Target, DNA polymerase V from Enterobacterales (possibly a single domain): MPRRNDIESAFRSAMHTAPGGKRTVTTADFVQELGRINWCCSLRTANHWIEMSVSIFSDITPDASENRTFVLSGRNGGH

Starting design, an 84-residue minibinder: SRLERKLKRLYFRVLDLVSELDEGYDMRGDYREVQRRFERLERQFRRLDRRGRLSPRMRRKLERLLEGIEDYKEIFERAERRAQ

Here is the predicted structure of the unmutated complex.
């Protein structure tokens, strides 16, 4: 399993900038980046990590799918 | 909540232990402490839940924390078996 810093780097690599400058991450894109650093983790585990590590992101997913979309809450400081 | 903070601390501690074990450090003593702490916190959660002291939202948060810690504990145990 990669170190915490490498996991954080993978999360940053999964970030996209949407129109309007908002930063978003999908769970599937995060899992893809984790795979590139040799951690084949489930969507469930990736969602746990996001929820625990990056509380300044808000889940804006309109349904109950495991592939979540998170957006950075712009005015709150972050990691 | 205090229990939430303690569980978050434990979550990241187990993640760090797995990483250190993969680097070749002997983390068995640290892991036993994590297991004892997890058992105490899990008992505390069950007591609060039985007494109706947890909102549905807080109950869900704590359940997800416990679940995440269990997942990393399993990863640690698999890695420890490989190192033997």
């Amino acid at each position: 399993m990669p170190r915490r810093n490498d996991i954080e780097s993978a999360f940053r690599s999964a970030m996209h900038t949407a129109p309007g400058g908002k930063r978003t991450v999908t769970t599937a894109d995060f899992v893809q980046e984790l795979g590139r650093i040799n951690w084949c983790c489930s969507l469930r585990t990736a969602n746990h990590w996001i929820e625990m590590s990056v509380s300044i992101f808000s889940d804006i997913t309109p349904d109950a799918s495991e592939n979540r979309t998170f957006v950075l809450s712009g005015r709150n400081g972050g990691h | 909540s205090r229990l939430e903070r303690k569980l978050k601390r434990l979550y990241f501690r187990v993640l760090d232990l797995v990483s250190e074990l993969d680097e070749g450090y002997d983390m068995r003593g640290d892991y036993r402490e994590v297991q004892r702490r997890f058992e105490r916190l899990e008992r505390q959660f069950r007591r609060l839940d039985r007494r109706g002291r947890l909102s549905p939202r807080m109950r869900r948060k704590l359940e997800r924390l416990l679940e995440g810690i269990e997942d990393y504990k399993e990863i640690f145990e698999r890695a420890e078996r490989r190192a033997q």

The site combines the target's N-terminal stretch (M1, P2, R3, R4 and I7), its loop residue W39, and a helical surface running from R44 to S53. All structures and binding effects here come from computation rather than experiment. Each design is compared with the parent sequence, meaning the best one so far. Edited positions belong to the binder.

## Design 1

Problem: In helix 1, D16 forms a salt bridge with target R4, and D22 hydrogen-bonds to the target's M1 backbone. What do D16L and D22P do?

Solution: The predicted effect is negative, and no reliable binding arrangement emerges. Lost polar contacts or helix distortion by proline could be responsible.

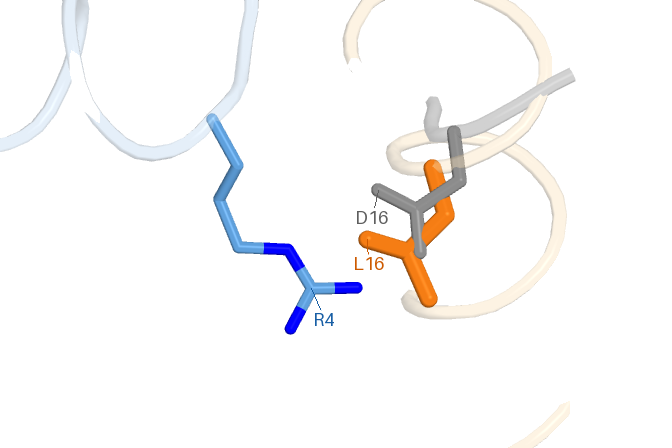
D16L overlaid on the parent's pose near target R4, with the old side chain gray, the new one orange and target residues blue. The close-ups each come from a single predicted structure, whose polar contacts are dashed; some don't hold up in repeat predictions, and the text doesn't count them.

## Design 2

Problem: E20 in helix 1 has no steady partner, while L65 in helix 3 rests against target M52. What follows from E20D with L65H?

Solution: The predicted effect is positive, and both edits are kept. D20 forms a salt bridge with target R3, and H65 still meets target M52. Binder L15 and D16 lose target R4, and binder E67 loses target H48. The new charge pair may outweigh these losses, though neither edit is tested alone.

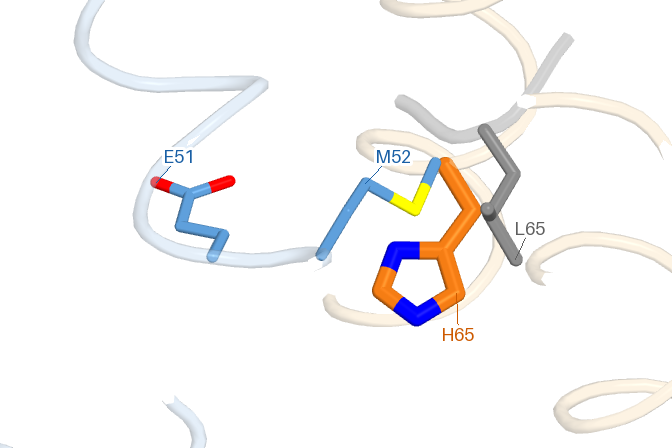
L65H beside target E51 and M52.

## Design 3

Problem: K8 in helix 1 grazes target M52. How does K8Y fare?

Solution: Its predicted effect is strongly negative. The binder cannot be placed with confidence, perhaps because a rigid ring fits poorly where flexible lysine sits.

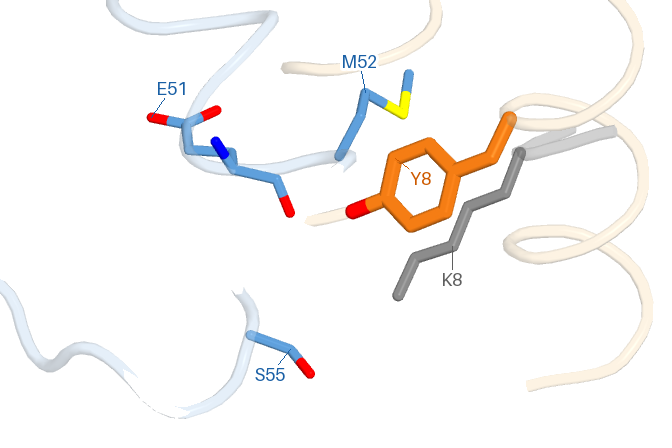
K8Y overlaid on the parent's pose near target E51, M52 and S55.

## Design 4

Problem: K8 skims target M52, and E23 in helix 1 pairs with target R3. What about K8W plus E23Q?

Solution: A strongly negative effect is predicted, with no dependable pose. Added bulk, lost charge or both might explain it.

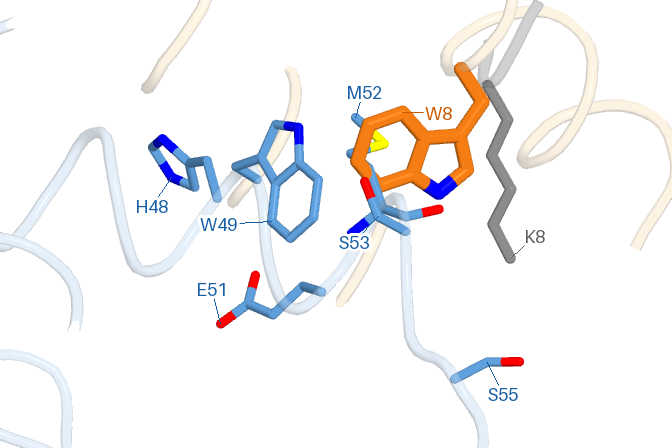
K8W overlaid on the parent's pose near target residues including W49, E51 and M52.

## Design 5

Problem: Y11 in helix 1 lies against target W49 and M52 and hydrogen-bonds to the former's backbone. What does Y11L do?

Solution: The predicted effect is strongly negative, and the binder's placement becomes uncertain. Leucine probably cannot replace the ring's broad packing surface.

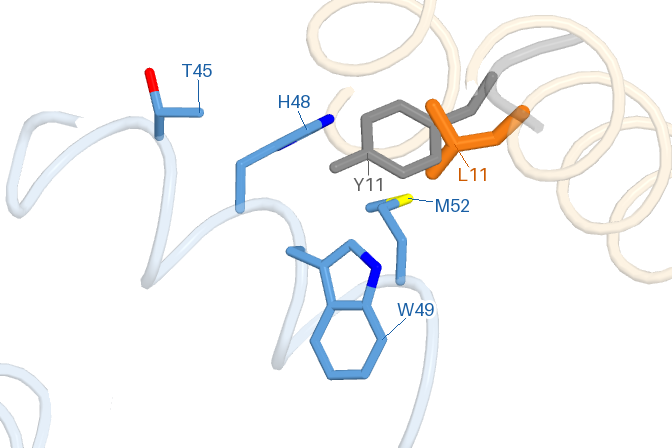
Y11L with target T45, H48, W49 and M52.

## Design 6

Problem: E42 in helix 2 makes no lasting target contact. Does E42Q matter?

Solution: The predicted effect is positive, so Q42 joins the parent sequence. It also lacks a steady partner, while binder D71 and Y72 lose contacts with target H48 and W39, respectively. The contacts do not explain the gain.

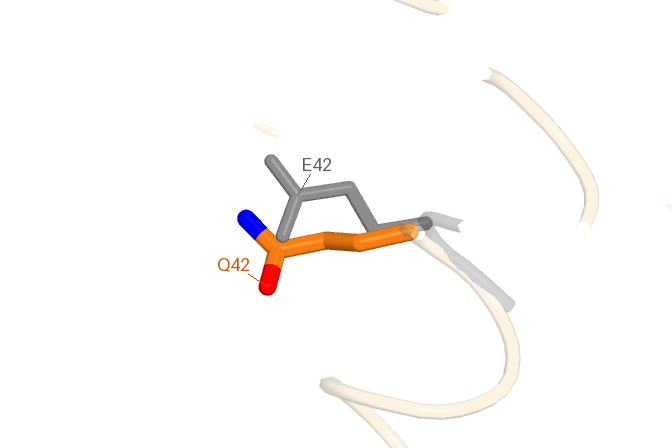
E42Q, with no target residue near enough to draw.

## Design 7

Problem: K8 now packs against target M52. How does K8Y behave in this parent sequence?

Solution: Again the predicted effect is strongly negative. No convincing complex forms, suggesting that the position tolerates large rings poorly.

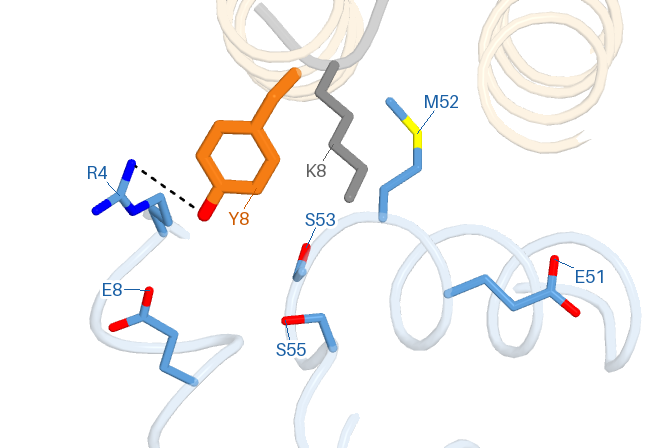
K8Y among target residues including R4, E51, M52 and S53.

## Design 8

Problem: S19 in helix 1 hydrogen-bonds to the target backbone at M1 and P2 and touches target R3. What happens with S19W?

Solution: The computed effect is strongly negative, with the pose unresolved. Tryptophan removes the hydroxyl and probably crowds this close approach to the backbone.

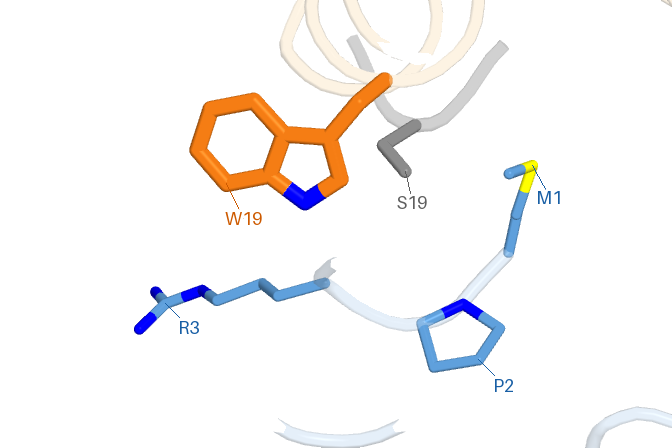
S19W beside target M1, P2 and R3.

## Design 9

Problem: R64 in helix 3 leans on target E51 and forms a salt bridge with it. What does R64H bring?

Solution: A large negative effect is predicted. H64 touches target E51 and H48, hydrogen-bonding to the latter, and binder D71 and Y72 regain target H48 and W39. These contacts apparently cannot replace the salt bridge, which mostly neutral histidine gives up.

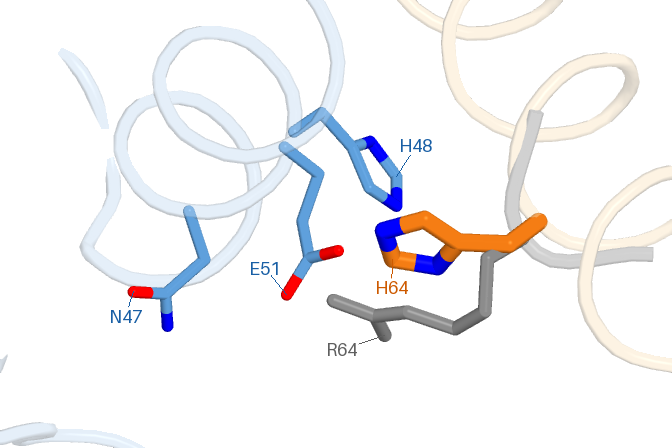
R64H with target N47, H48 and E51.

## Design 10

Problem: V18 in helix 1 sits against target M1. How does V18A compare?

Solution: Its predicted effect is positive, and the edit carries forward. A18 retains the contact, and binder D22 now also packs against target M1. The smaller side chain may let the target's terminus settle closer.

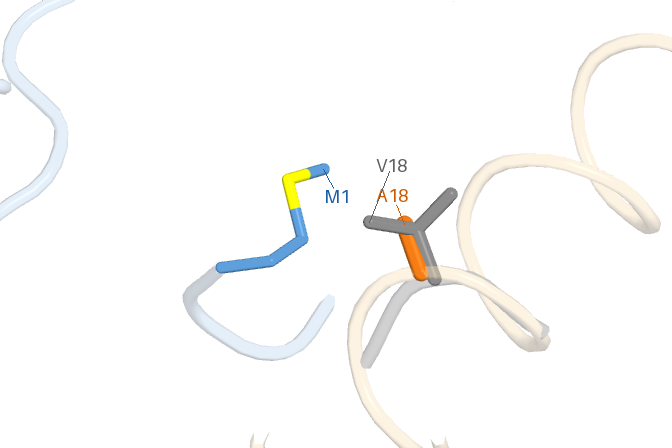
V18A beside target M1.

## Design 11

Problem: A18 touches target M1, and R64 pairs with target E51. What comes of A18W with R64Y?

Solution: Together their predicted effect is strongly negative, and no trustworthy pose is found. Crowding at the target's terminus and loss of the charge pair are both plausible causes.

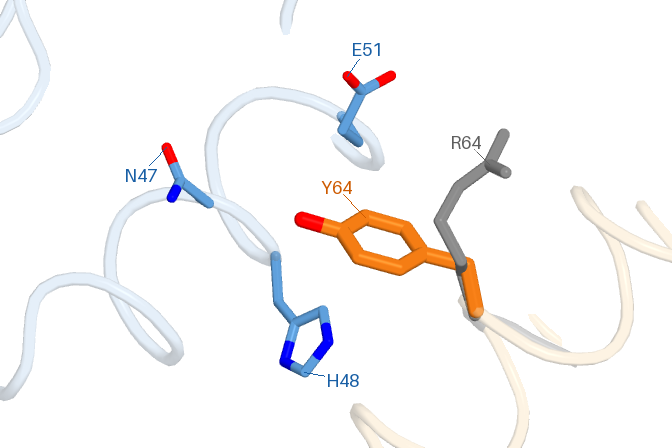
R64Y with target N47, H48 and E51.

## Design 12

Problem: Y25 lies in a binder loop without steady target contact. Does Y25F change anything?

Solution: The predicted effect is about neutral, and the parent sequence stays. F25 has no stable partner either, so the hydroxyl seems unimportant.

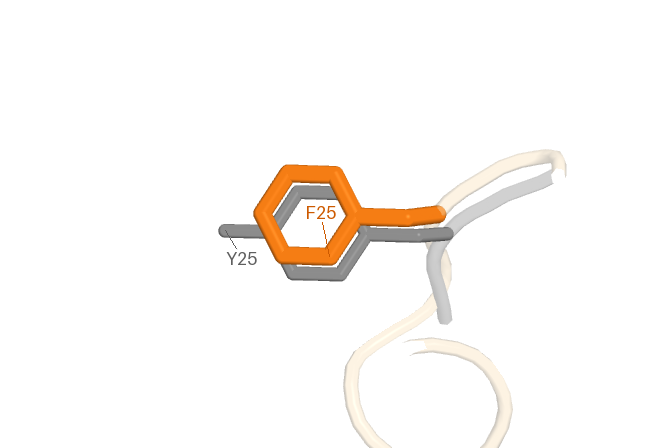
Y25F, with no target residue within drawing range.

## Design 13

Problem: K8 packs against target M52, while Y72 in helix 3 brushes target M1, W39 and T45. What do K8E and Y72F do?

Solution: The pair has a negative predicted effect. Binder E8 keeps target M52, F72 packs against target M1 and W39, and binder R64 gains a backbone hydrogen bond with target H48. Reversing a charge near target E51 may be costly, but the edits' contributions cannot be separated.

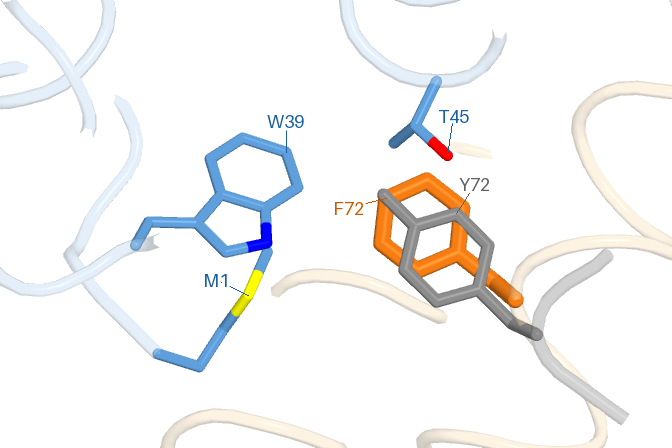
Y72F with target M1, W39 and T45.

## Design 14

Problem: R64 holds its salt bridge to target E51. What is the effect of R64Q?

Solution: It is predicted to be negative. Q64 only skims target H48 and E51, although binder D71 gains a hydrogen bond to that histidine. The missing positive charge is the likely cost.

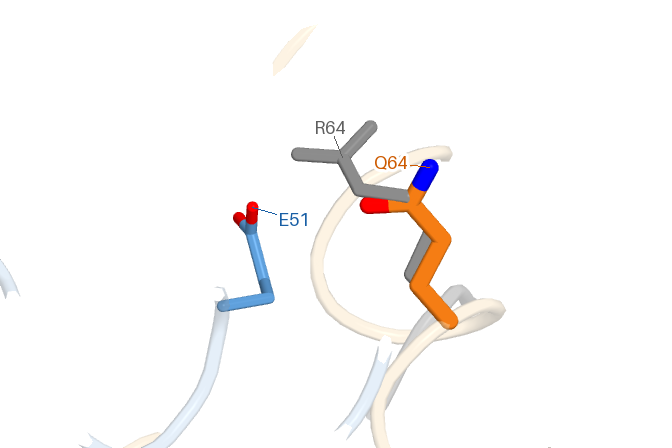
R64Q beside target E51.

## Design 15

Problem: E23 and R64 form salt bridges with target R3 and E51, respectively. What if E23D accompanies R64Q?

Solution: The predicted effect is negative here too. D23 preserves its bridge, while Q64 makes just glancing contact with target H48 and E51, which again suggests that arginine is missed.

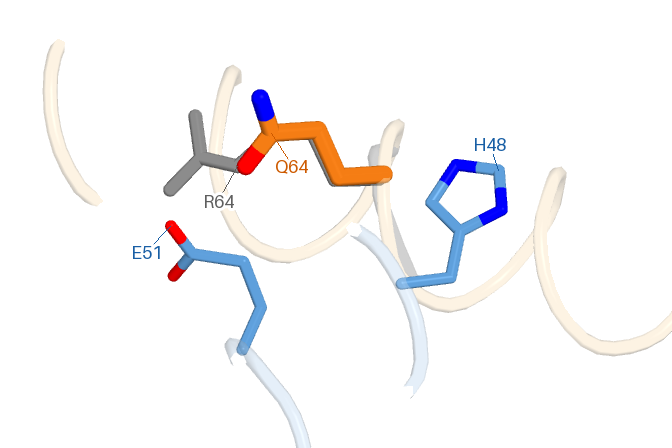
R64Q near target H48 and E51.

## Design 16

Problem: D22 packs against target M1 and hydrogen-bonds to its backbone. How does D22Y fare?

Solution: A negative effect is predicted. Y22 keeps the packing but loses the hydrogen bond. Binder D16, D71 and Y72 regain target R4, H48 and W39, yet a short acid seems better suited to the target's amino terminus.

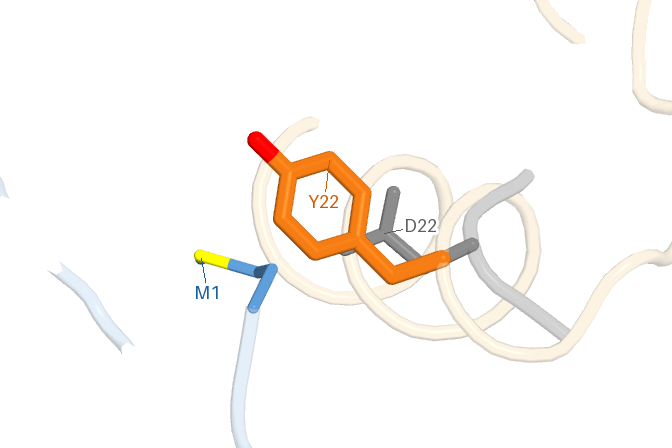
D22Y beside target M1.

## Design 17

Problem: Y72 makes only light contact with target M1, W39 and T45. What does Y72M do?

Solution: The predicted effect is positive, and the edit is kept. M72 packs against target W39, perhaps because a flexible chain adapts well to that ring. Binder L15 gains target I7, and binder D16 pairs with target R4. Meanwhile the binder loses its Y11 hydrogen bond, D22 packing and a salt bridge from E67 to target R44, so the benefit may reflect a wider adjustment.

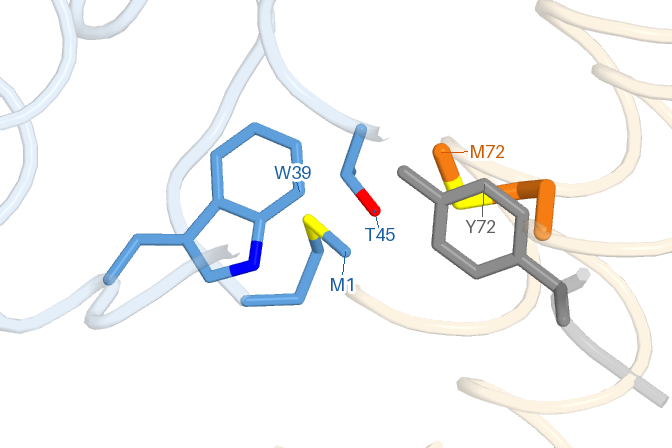
Y72M with target M1, W39 and T45.

## Design 18

Problem: Y11 now rests on target W49 and M52 without a hydrogen bond. How does Y11L fare here?

Solution: The predicted effect is strongly negative. L11 keeps only target M52, and binder F12 and L15 lose target M52 and I7, respectively. New packing by binder D22, M72 and I75 does not compensate, suggesting that the aromatic ring itself matters.

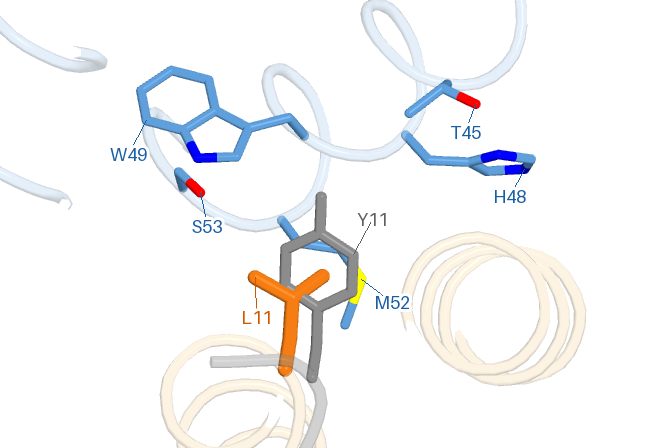
Y11L among target T45, H48, W49, M52 and S53.

## What the target wants

The best design carries E20D, L65H, E42Q, V18A and Y72M, with a large positive predicted effect relative to the start: SRLERKLKRLYFRVLDLASDLDEGYDMRGDYREVQRRFERLQRQFRRLDRRGRLSPRMRRKLERHLEGIEDMKEIFERAERRAQ

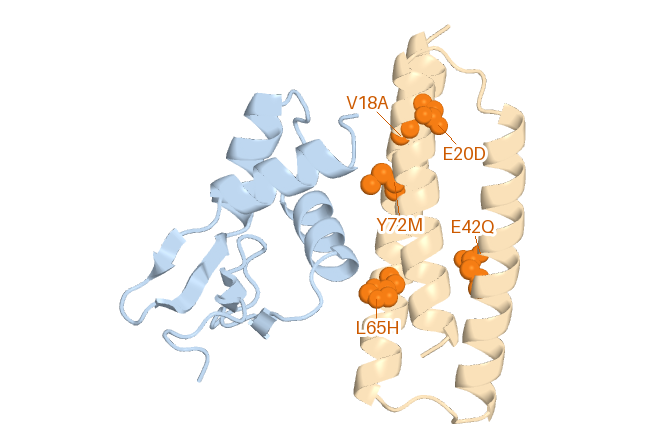
The final complex, with the target pale blue, the binder pale orange and side chains that differ from the start as orange spheres.

The predictions favor an interface carried by binder helices 1 and 3. Aromatic Y11 covers target W49 and M52, with binder K8, F12 and H65 also surrounding that methionine. At the target's terminus, they favor small residues at binder positions 18 and 19, with S19 and D22 hydrogen-bonding to the backbone. Methionine is preferred to tyrosine at binder position 72, against target W39.

Complementary charges complete the modelled interface. Binder D20 and E23 face target R3, binder D16 faces target R4, and binder D71 faces target R44. The best-supported pair is binder R64 with target E51. Binder Q42 is also favored, for reasons the contacts leave open.

The predictions argue against large rings at binder positions 8, 19 and 22, leucine at 11, and giving up the positive charge at 64, even when such edits add contacts elsewhere.